# Designing a nanobody against a bacterial Pleckstrin homology domain protein

The target is a bacterial Pleckstrin homology domain-containing protein from Eubacteriales; the sequence used here may be one domain of it.

Target sequence: MSFLDKLGFRKDKPPKDPNSPKFKRFMAERLHEKHVRYVLERDEKGEDRIIAREGFIHVSNDELAIICGGVVVFRTVVLNMEAWEFMSLEGATISGFDLDKGKIRTVMAYYKYYRK

Starting nanobody: EVQLLESGGGEVQPGGSLRLSCAASGFTVSSYAMHWYRQAPGKQREWVSTIYPNGVTYYAESVKGRFTISRDNAKNTLYLQMSSLRAEDTAVYYCARRNSGDLGNLVWGQGTLVTVKP

Here is the predicted structure of the unmutated complex.
Amino acid sequence: MSFLDKLGFRKDKPPKDPNSPKFKRFMAERLHEKHVRYVLERDEKGEDRIIAREGFIHVSNDELAIICGGVVVFRTVVLNMEAWEFMSLEGATISGFDLDKGKIRTVMAYYKYYRK
Amino acid sequence: EVQLLESGGGEVQPGGSLRLSCAASGFTVSSYAMHWYRQAPGKQREWVSTIYPNGVTYYAESVKGRFTISRDNAKNTLYLQMSSLRAEDTAVYYCARRNSGDLGNLVWGQGTLVTVKP
């Protein structure tokens, strides 16, 4: 149940502007508590590499983290991220400054449960 | 259409300064995370600096303390003030914005060449 659902305001459609704070919060809520089968990151040769398996996405204190096997593999500020779900709804691309690694990263998180 | 046009590159001696500009059209600079990247001859593009809509800035360790990212929202322009330039800063510099709906793709400008004389 989304934060807005708890307040009696449910919106099924994402805000129009993917850069707006509203869209970023919508995406954070949608991603929160998603179970992740694996996480990919593109290497220097342009190949997508699996960097972690079996985890979840956690949103707290305006930060989004992907945690796999008890290890934070990606952590960024929600209002400073760019995130989009795949057309297939199998996962999402998340890009932002990683607060632990000290650089911009783009990761693809694949959901464990992605069928309707 | 989203367009980015970098300028301000040139030749400079070690220890010198340059200010790069990136004129943006088709979107509002202050509404996006805006980035500078650079590519030295024979190397992959590398991230240099980012400014977020809320004004928070981050820098690659190799440029921290020497480069300053900024923007002028009235001119819809992104800047990179470079000082204490070194030979290893020689590169083509690109401003960039994340492309909406793409997996990891950035929209780039044409780039501007900075040459720091050995």

Numbering is sequential along each chain and follows no antibody scheme. The site lies mostly on the target's strands, which present the hydrophobic Trp84, Phe97 and Ile104 alongside the polar Arg42, Glu82, Ser95 and Thr106. Loops contribute residues such as Asn19, Glu44 and Asn80.

All structures and binding effects here are computed rather than measured, so however plausible, they remain predictions. Each step makes one or two replacements in the template, the best design so far, and is judged against it. The starting nanobody is the first template.

## Step 1: R98T/G101T

This pair of CDR3 replacements is strongly disfavored by the calculation. In the template, binder Arg98 forms a salt bridge with target Glu82, hydrogen bonds to Ser95 and Thr106, and lies against Trp84. Binder Gly101 only grazes that tryptophan. The variant has no reliably modelled position on the target. Losing the arginine is the likelier cause, although this step cannot separate the two changes.

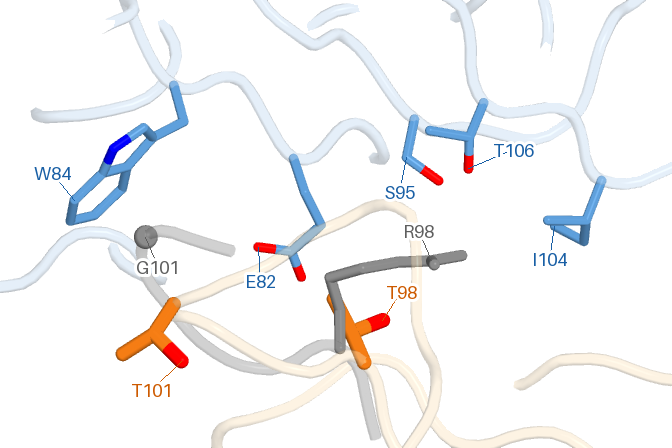
R98T/G101T near target Glu82, Trp84, Ser95 and Thr106, with old side chains gray, new ones orange and target residues blue. Throughout, dashed lines are the polar contacts of just the one model drawn; the discussion ignores those that don't recur across predictions.

## Step 2: R98E

R98E is predicted to weaken binding greatly. The charge of the binder side chain facing target Glu82 is reversed, and no dependable complex emerges. Repulsion probably takes the place of the salt bridge, and a carboxylate cannot donate hydrogen bonds as arginine does.

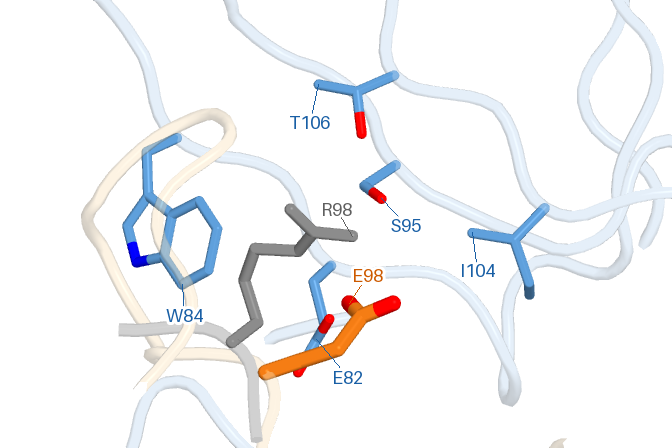
R98E laid onto the earlier design's pose, with target Glu82, Ser95 and Thr106.

## Step 3: Y58D

Y58D, in CDR2, is expected to hurt badly. Binder Tyr58 rests against target Phe97, and with aspartate there the nanobody's placement becomes uncertain. A short, charged group that prefers water is presumably poor cover for an aromatic ring.

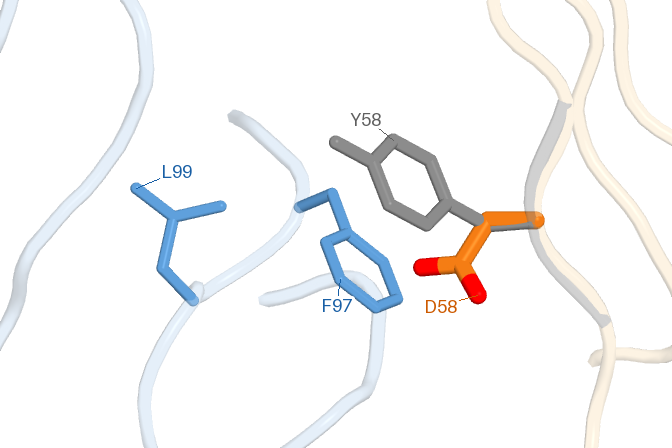
Y58D superimposed on the earlier pose, beside target Phe97 and Leu99.

## Step 4: H35V

The calculation heavily disfavors H35V. Binder His35, in CDR1, sits against target Ile104. Valine might seem a natural partner for isoleucine, yet the variant finds no convincing binding mode. The smaller, branched side chain may fail to fill the space that the ring occupies.

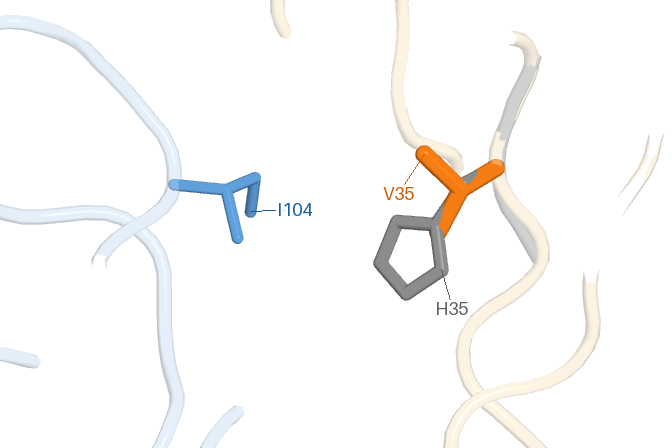
H35V overlaid on the earlier pose, with target Ile104.

## Step 5: V56T

V56T leaves predicted binding about the same. Binder Val56, in CDR2, only brushes target Asn80, whereas the similarly shaped but more polar threonine makes fuller contact with it. That contact brings no evident benefit, so the template keeps valine.

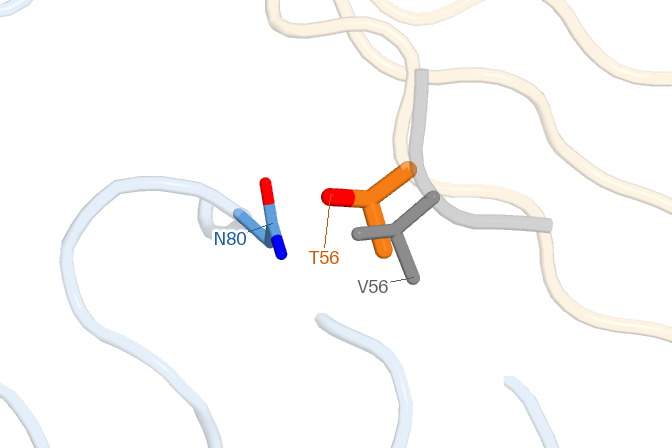
V56T beside target Asn80.

## Step 6: D102I

D102I is expected to hurt. Binder Asp102, in CDR3, has only marginal contact with target Trp84, yet the isoleucine variant cannot be placed with any certainty. The contacts do not explain this result; an effect on loop shape is one possibility.

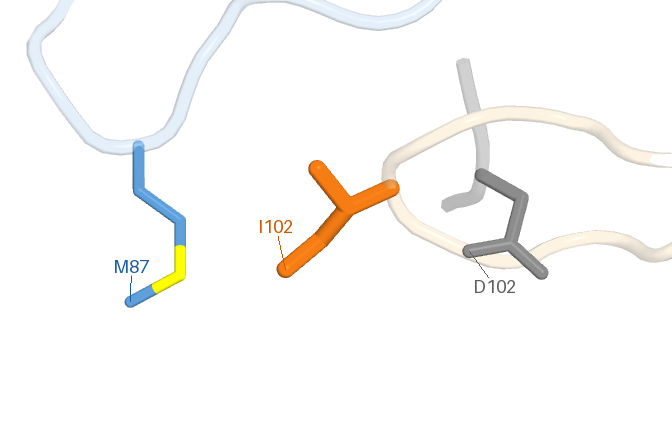
D102I with target Met87.

## Step 7: Y58G/S100A

Together, Y58G and S100A are predicted to weaken binding sharply. Glycine removes the binder ring that meets target Phe97, while alanine replaces a CDR3 serine that scarcely reaches target Pro18. No well-defined complex results. Step 3 makes position 58 the main suspect, but S100A may contribute.

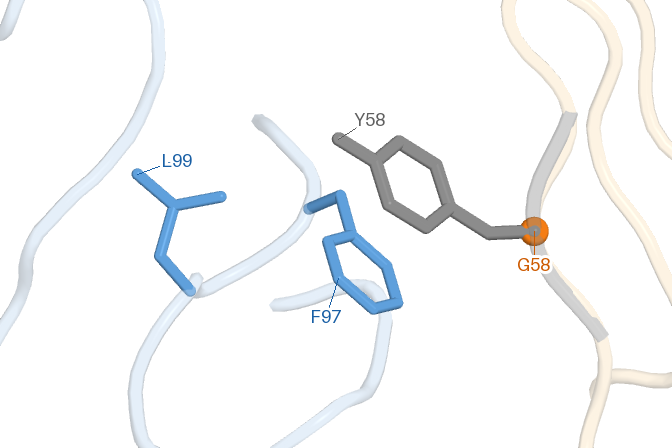
Y58G laid onto the earlier pose, near target Phe97 and Leu99.

## Step 8: H35E

H35E is expected to hurt severely. Glutamate puts a negative charge where binder His35 meets the nonpolar target Ile104, and the model again settles on no trustworthy arrangement. Since valine also fares poorly, the histidine's particular shape may be what matters.

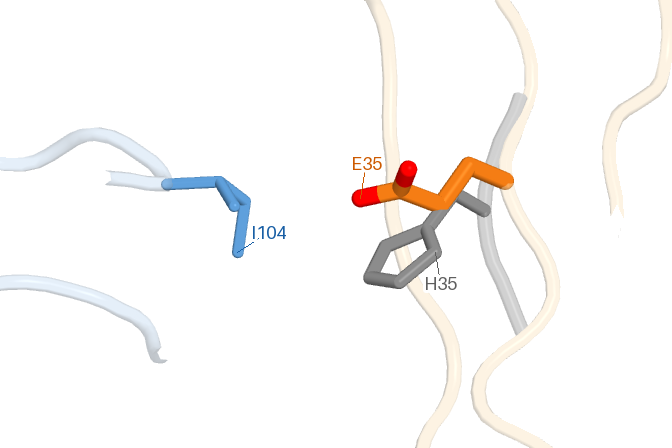
H35E next to target Ile104.

## Step 9: Y58F/G101D

The calculation is roughly indifferent to Y58F/G101D. Binder Phe58 keeps the contact with target Phe97 and adds one with Asn80, while binder Asp101 finds no consistent partner. Elsewhere, binder Leu103 gains contact with target Trp84, but binder Gln44 leaves target Glu44 and binder Asn54 loses its hydrogen bond to target Asn80. The tyrosine hydroxyl at position 58 appears dispensable. The starting design remains the template.

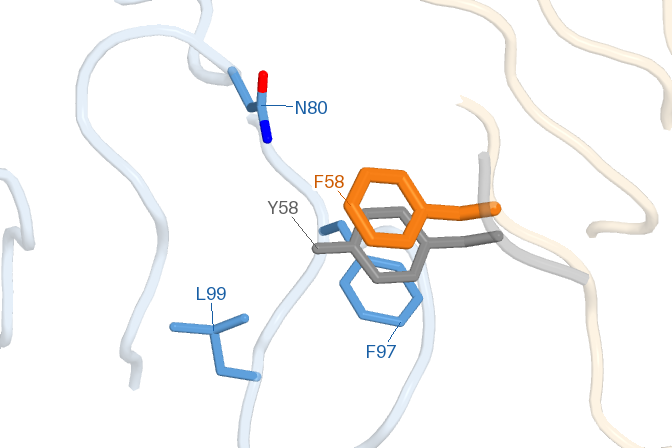
Y58F with target Asn80, Phe97 and Leu99.

## Step 10: L103H

L103H is predicted to strengthen binding. Binder Leu103 leans on target Phe86, whereas His103 uses its backbone to hydrogen bond with target Arg42. Because the new bond comes from the main chain, the benefit may lie in how CDR3 settles on the target. This variant becomes the template.

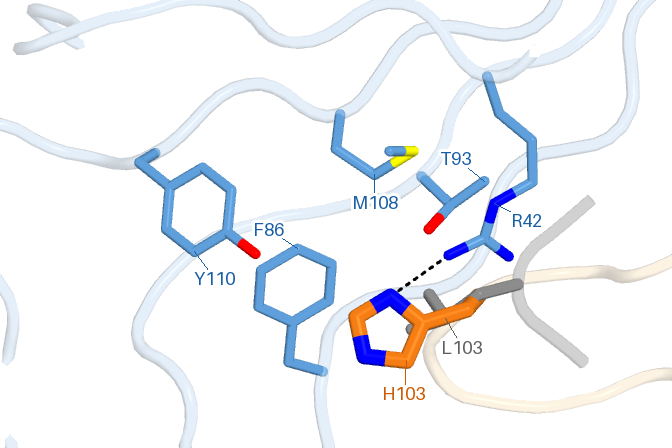
L103H among target Arg42, Phe86, Thr93 and Met108.

## Step 11: R98T

On its own, R98T is strongly disfavored by the calculation. In this template, binder Arg98 touches target Glu82 and hydrogen bonds to Ser95 and Thr106. With threonine, no credible docking is found. Threonine can form hydrogen bonds too, but it is probably too short to span these partners.

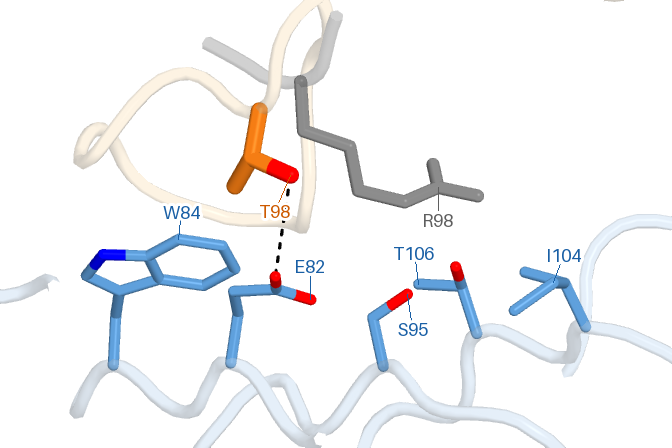
R98T with target Glu82, Ser95 and Thr106.

## Step 12: H103P

Binding is predicted to weaken with H103P. Binder Pro103 contacts target Trp84 and Thr93 but gives up the backbone bond to Arg42. Binder Asn54 also loses its bond to target Asn80, and binder Ser100 its contact with target Trp84, although binder Tyr32 gains a hydrogen bond to target Asn19. Proline's restricted backbone may force a less suitable loop shape. His103 stays.

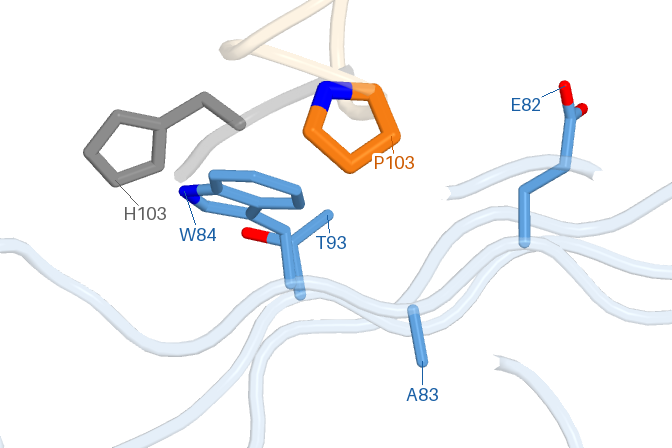
H103P near target Trp84 and Thr93, with the old binder laid onto the new pose.

## Step 13: S100V

S100V is expected to make little difference. Serine and valine at this binder position both lie against target Trp84. The extra nonpolar surface apparently adds little, and the replacement is not carried forward.

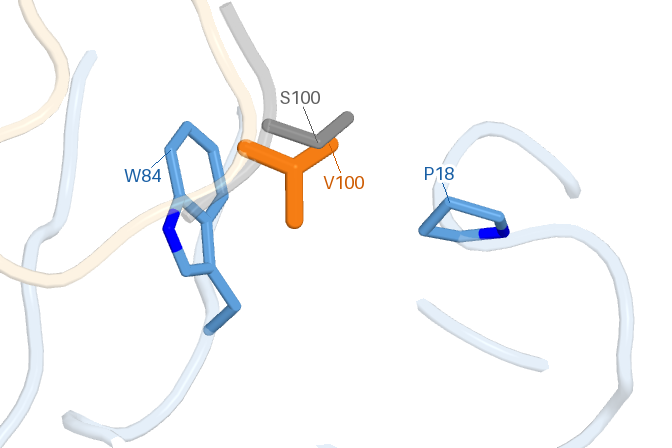
S100V with target Pro18 and Trp84.

## Step 14: Y52F/Y58R

The CDR2 pair Y52F/Y58R is favored by the calculation. In the template, both binder tyrosines touch target Asn80 and hydrogen bond to it, with Tyr52 engaging its backbone. Afterward those bonds are gone: binder Phe52 contacts target Asn80 and Ile104, and binder Arg58 lies against target Phe97.

Phenylalanine may suit the nonpolar isoleucine, and arginine's long chain and flat, cationic tip can cover an aromatic ring. Neither replacement is tested alone, so the credit belongs to the pair. Both join L103H in the template.

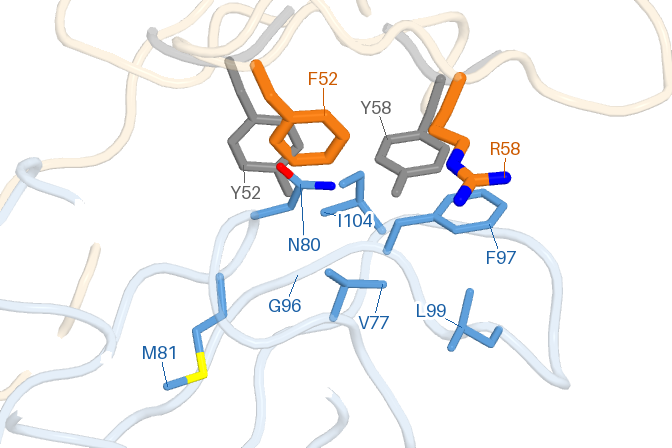
Y52F/Y58R with target Asn80, Phe97 and Ile104.

## Step 15: G104I

G104I is expected to help. Binder Gly104, in CDR3, only skims target Trp84, but the new binder Ile104 nestles against target Arg42, Thr93 and Met108. Binder His103 now touches target Trp84 and hydrogen bonds to it. In exchange, binder Arg98 loses close packing with target Trp84 and Ser95, as does binder Asp102 with target Phe86.

The isoleucine probably buries surface that glycine leaves uncovered, since even arginine and threonine offer nonpolar carbons. G104I enters the template.

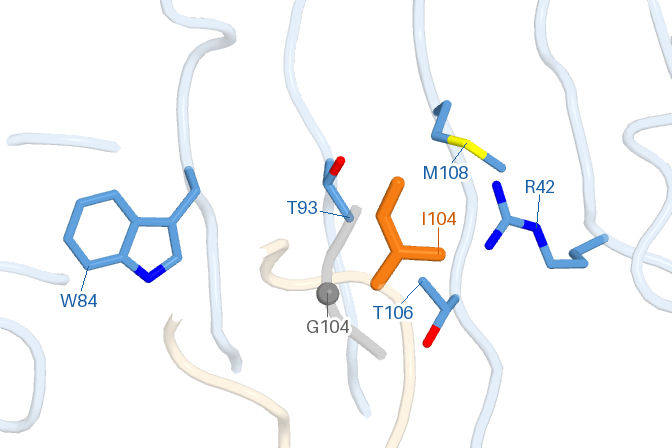
G104I among target Arg42, Trp84, Thr93 and Met108.

## Step 16: F52A

F52A is predicted to weaken binding substantially. Binder Phe52 presses against target Asn80, which alanine hardly reaches, and binder Ile104 also loses contact with target Thr93. Tyrosine and phenylalanine both serve at position 52, which suggests that a ring's bulk is needed to fill this part of the interface.

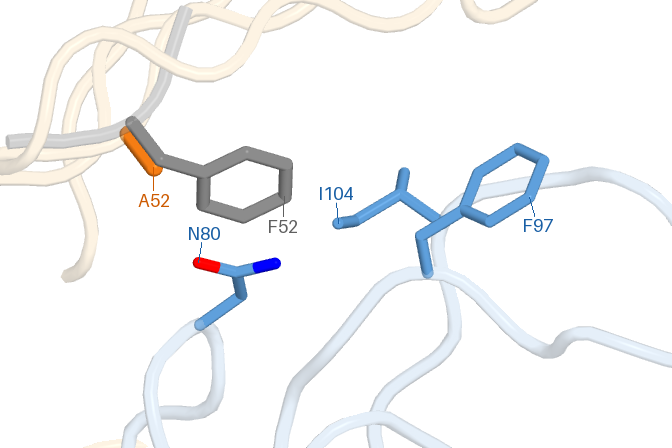
F52A with target Asn80, Phe97 and Ile104.

## Step 17: R98Y

The calculation disfavors R98Y by a wide margin. Binder Tyr98 touches target Ser95 and retains a hydrogen bond to Thr106, but the salt bridge to Glu82 and the bond to Ser95 disappear. Size and a polar tip seem insufficient without arginine's charge and multiple donors.

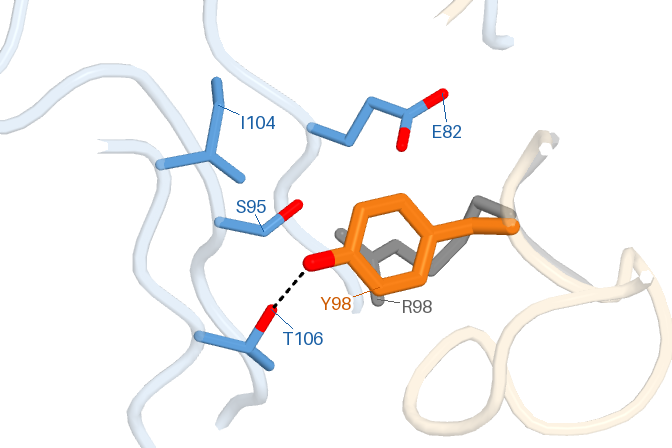
R98Y beside target Glu82, Ser95 and Thr106.

## Step 18: R58V/R98S

R58V/R98S is expected to hurt greatly. Two long binder side chains are shortened, one covering target Phe97 and the other linking target Glu82, Ser95 and Thr106, and the bound orientation becomes unreliable. The other results at position 98 suggest that R98S could suffice to explain this, so valine at 58 cannot be judged separately.

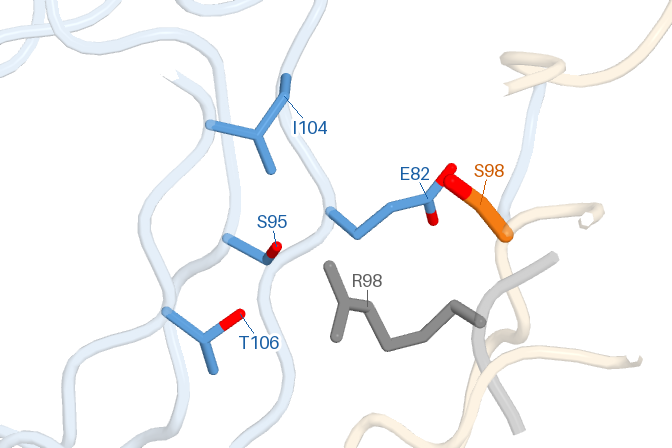
R98S with target Glu82, Ser95 and Thr106.

## Step 19: R98P

With R98P, binding is predicted to weaken drastically. Binder Pro98 still touches target Glu82 but makes neither the salt bridge nor the hydrogen bonds. Contacts of binder Tyr32 with target Asn19 and of binder Ile104 with target Thr93 are lost too, perhaps because the nanobody shifts. The template keeps Arg98.

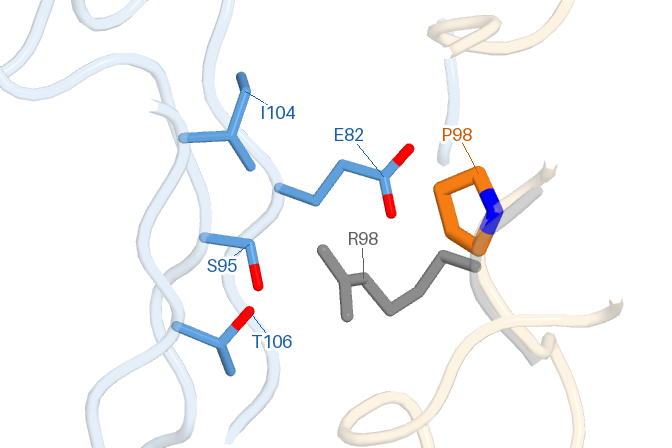
R98P near target Glu82, Ser95 and Thr106.

## The resulting design: Y52F/Y58R/L103H/G104I

The best design overall is the template from step 15. The calculation strongly favors it over the starting nanobody, and its interface is modelled with confidence.

Final sequence: EVQLLESGGGEVQPGGSLRLSCAASGFTVSSYAMHWYRQAPGKQREWVSTIFPNGVTRYAESVKGRFTISRDNAKNTLYLQMSSLRAEDTAVYYCARRNSGDHINLVWGQGTLVTVKP

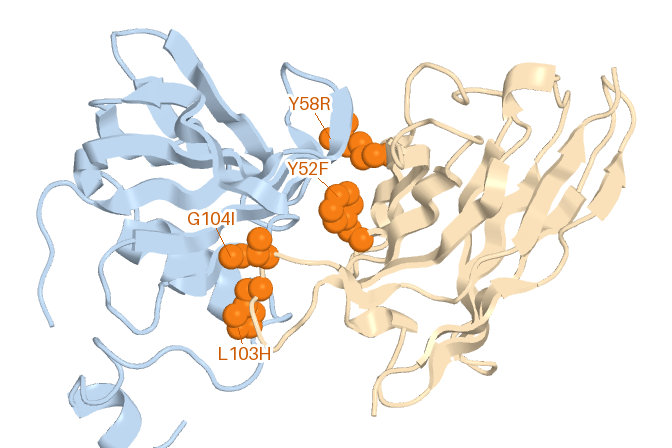
The whole final complex, with the target pale blue, the binder pale orange and the side chains that differ from the start as orange spheres.

## What this target wants from a binder

The predictions most consistently favor arginine at binder position 98, where a long, cationic side chain links target Glu82, Ser95 and Thr106. They also favor histidine at 35 against target Ile104 and an aromatic ring at 52 against target Asn80. Position 58 appears to need a side chain large enough to cover target Phe97. Tyrosine, phenylalanine and arginine all do so, and arginine paired with Phe52 is preferred to the two tyrosines.

In CDR3, the computed gains come from histidine at 103, which ends up hydrogen bonded to target Trp84, and isoleucine at 104, which covers target Arg42, Thr93 and Met108. Binder Ser31, Tyr32, Gln44, Trp47, Thr50, Asn54 and Asn105 complete the modelled interface, but their preferences are untested. V56T and S100V make little predicted difference.

The predictions argue against replacing Arg98, shrinking the rings at 35 or 52, placing an acidic side chain at 35 or 58, and introducing isoleucine at 102 or proline at 103.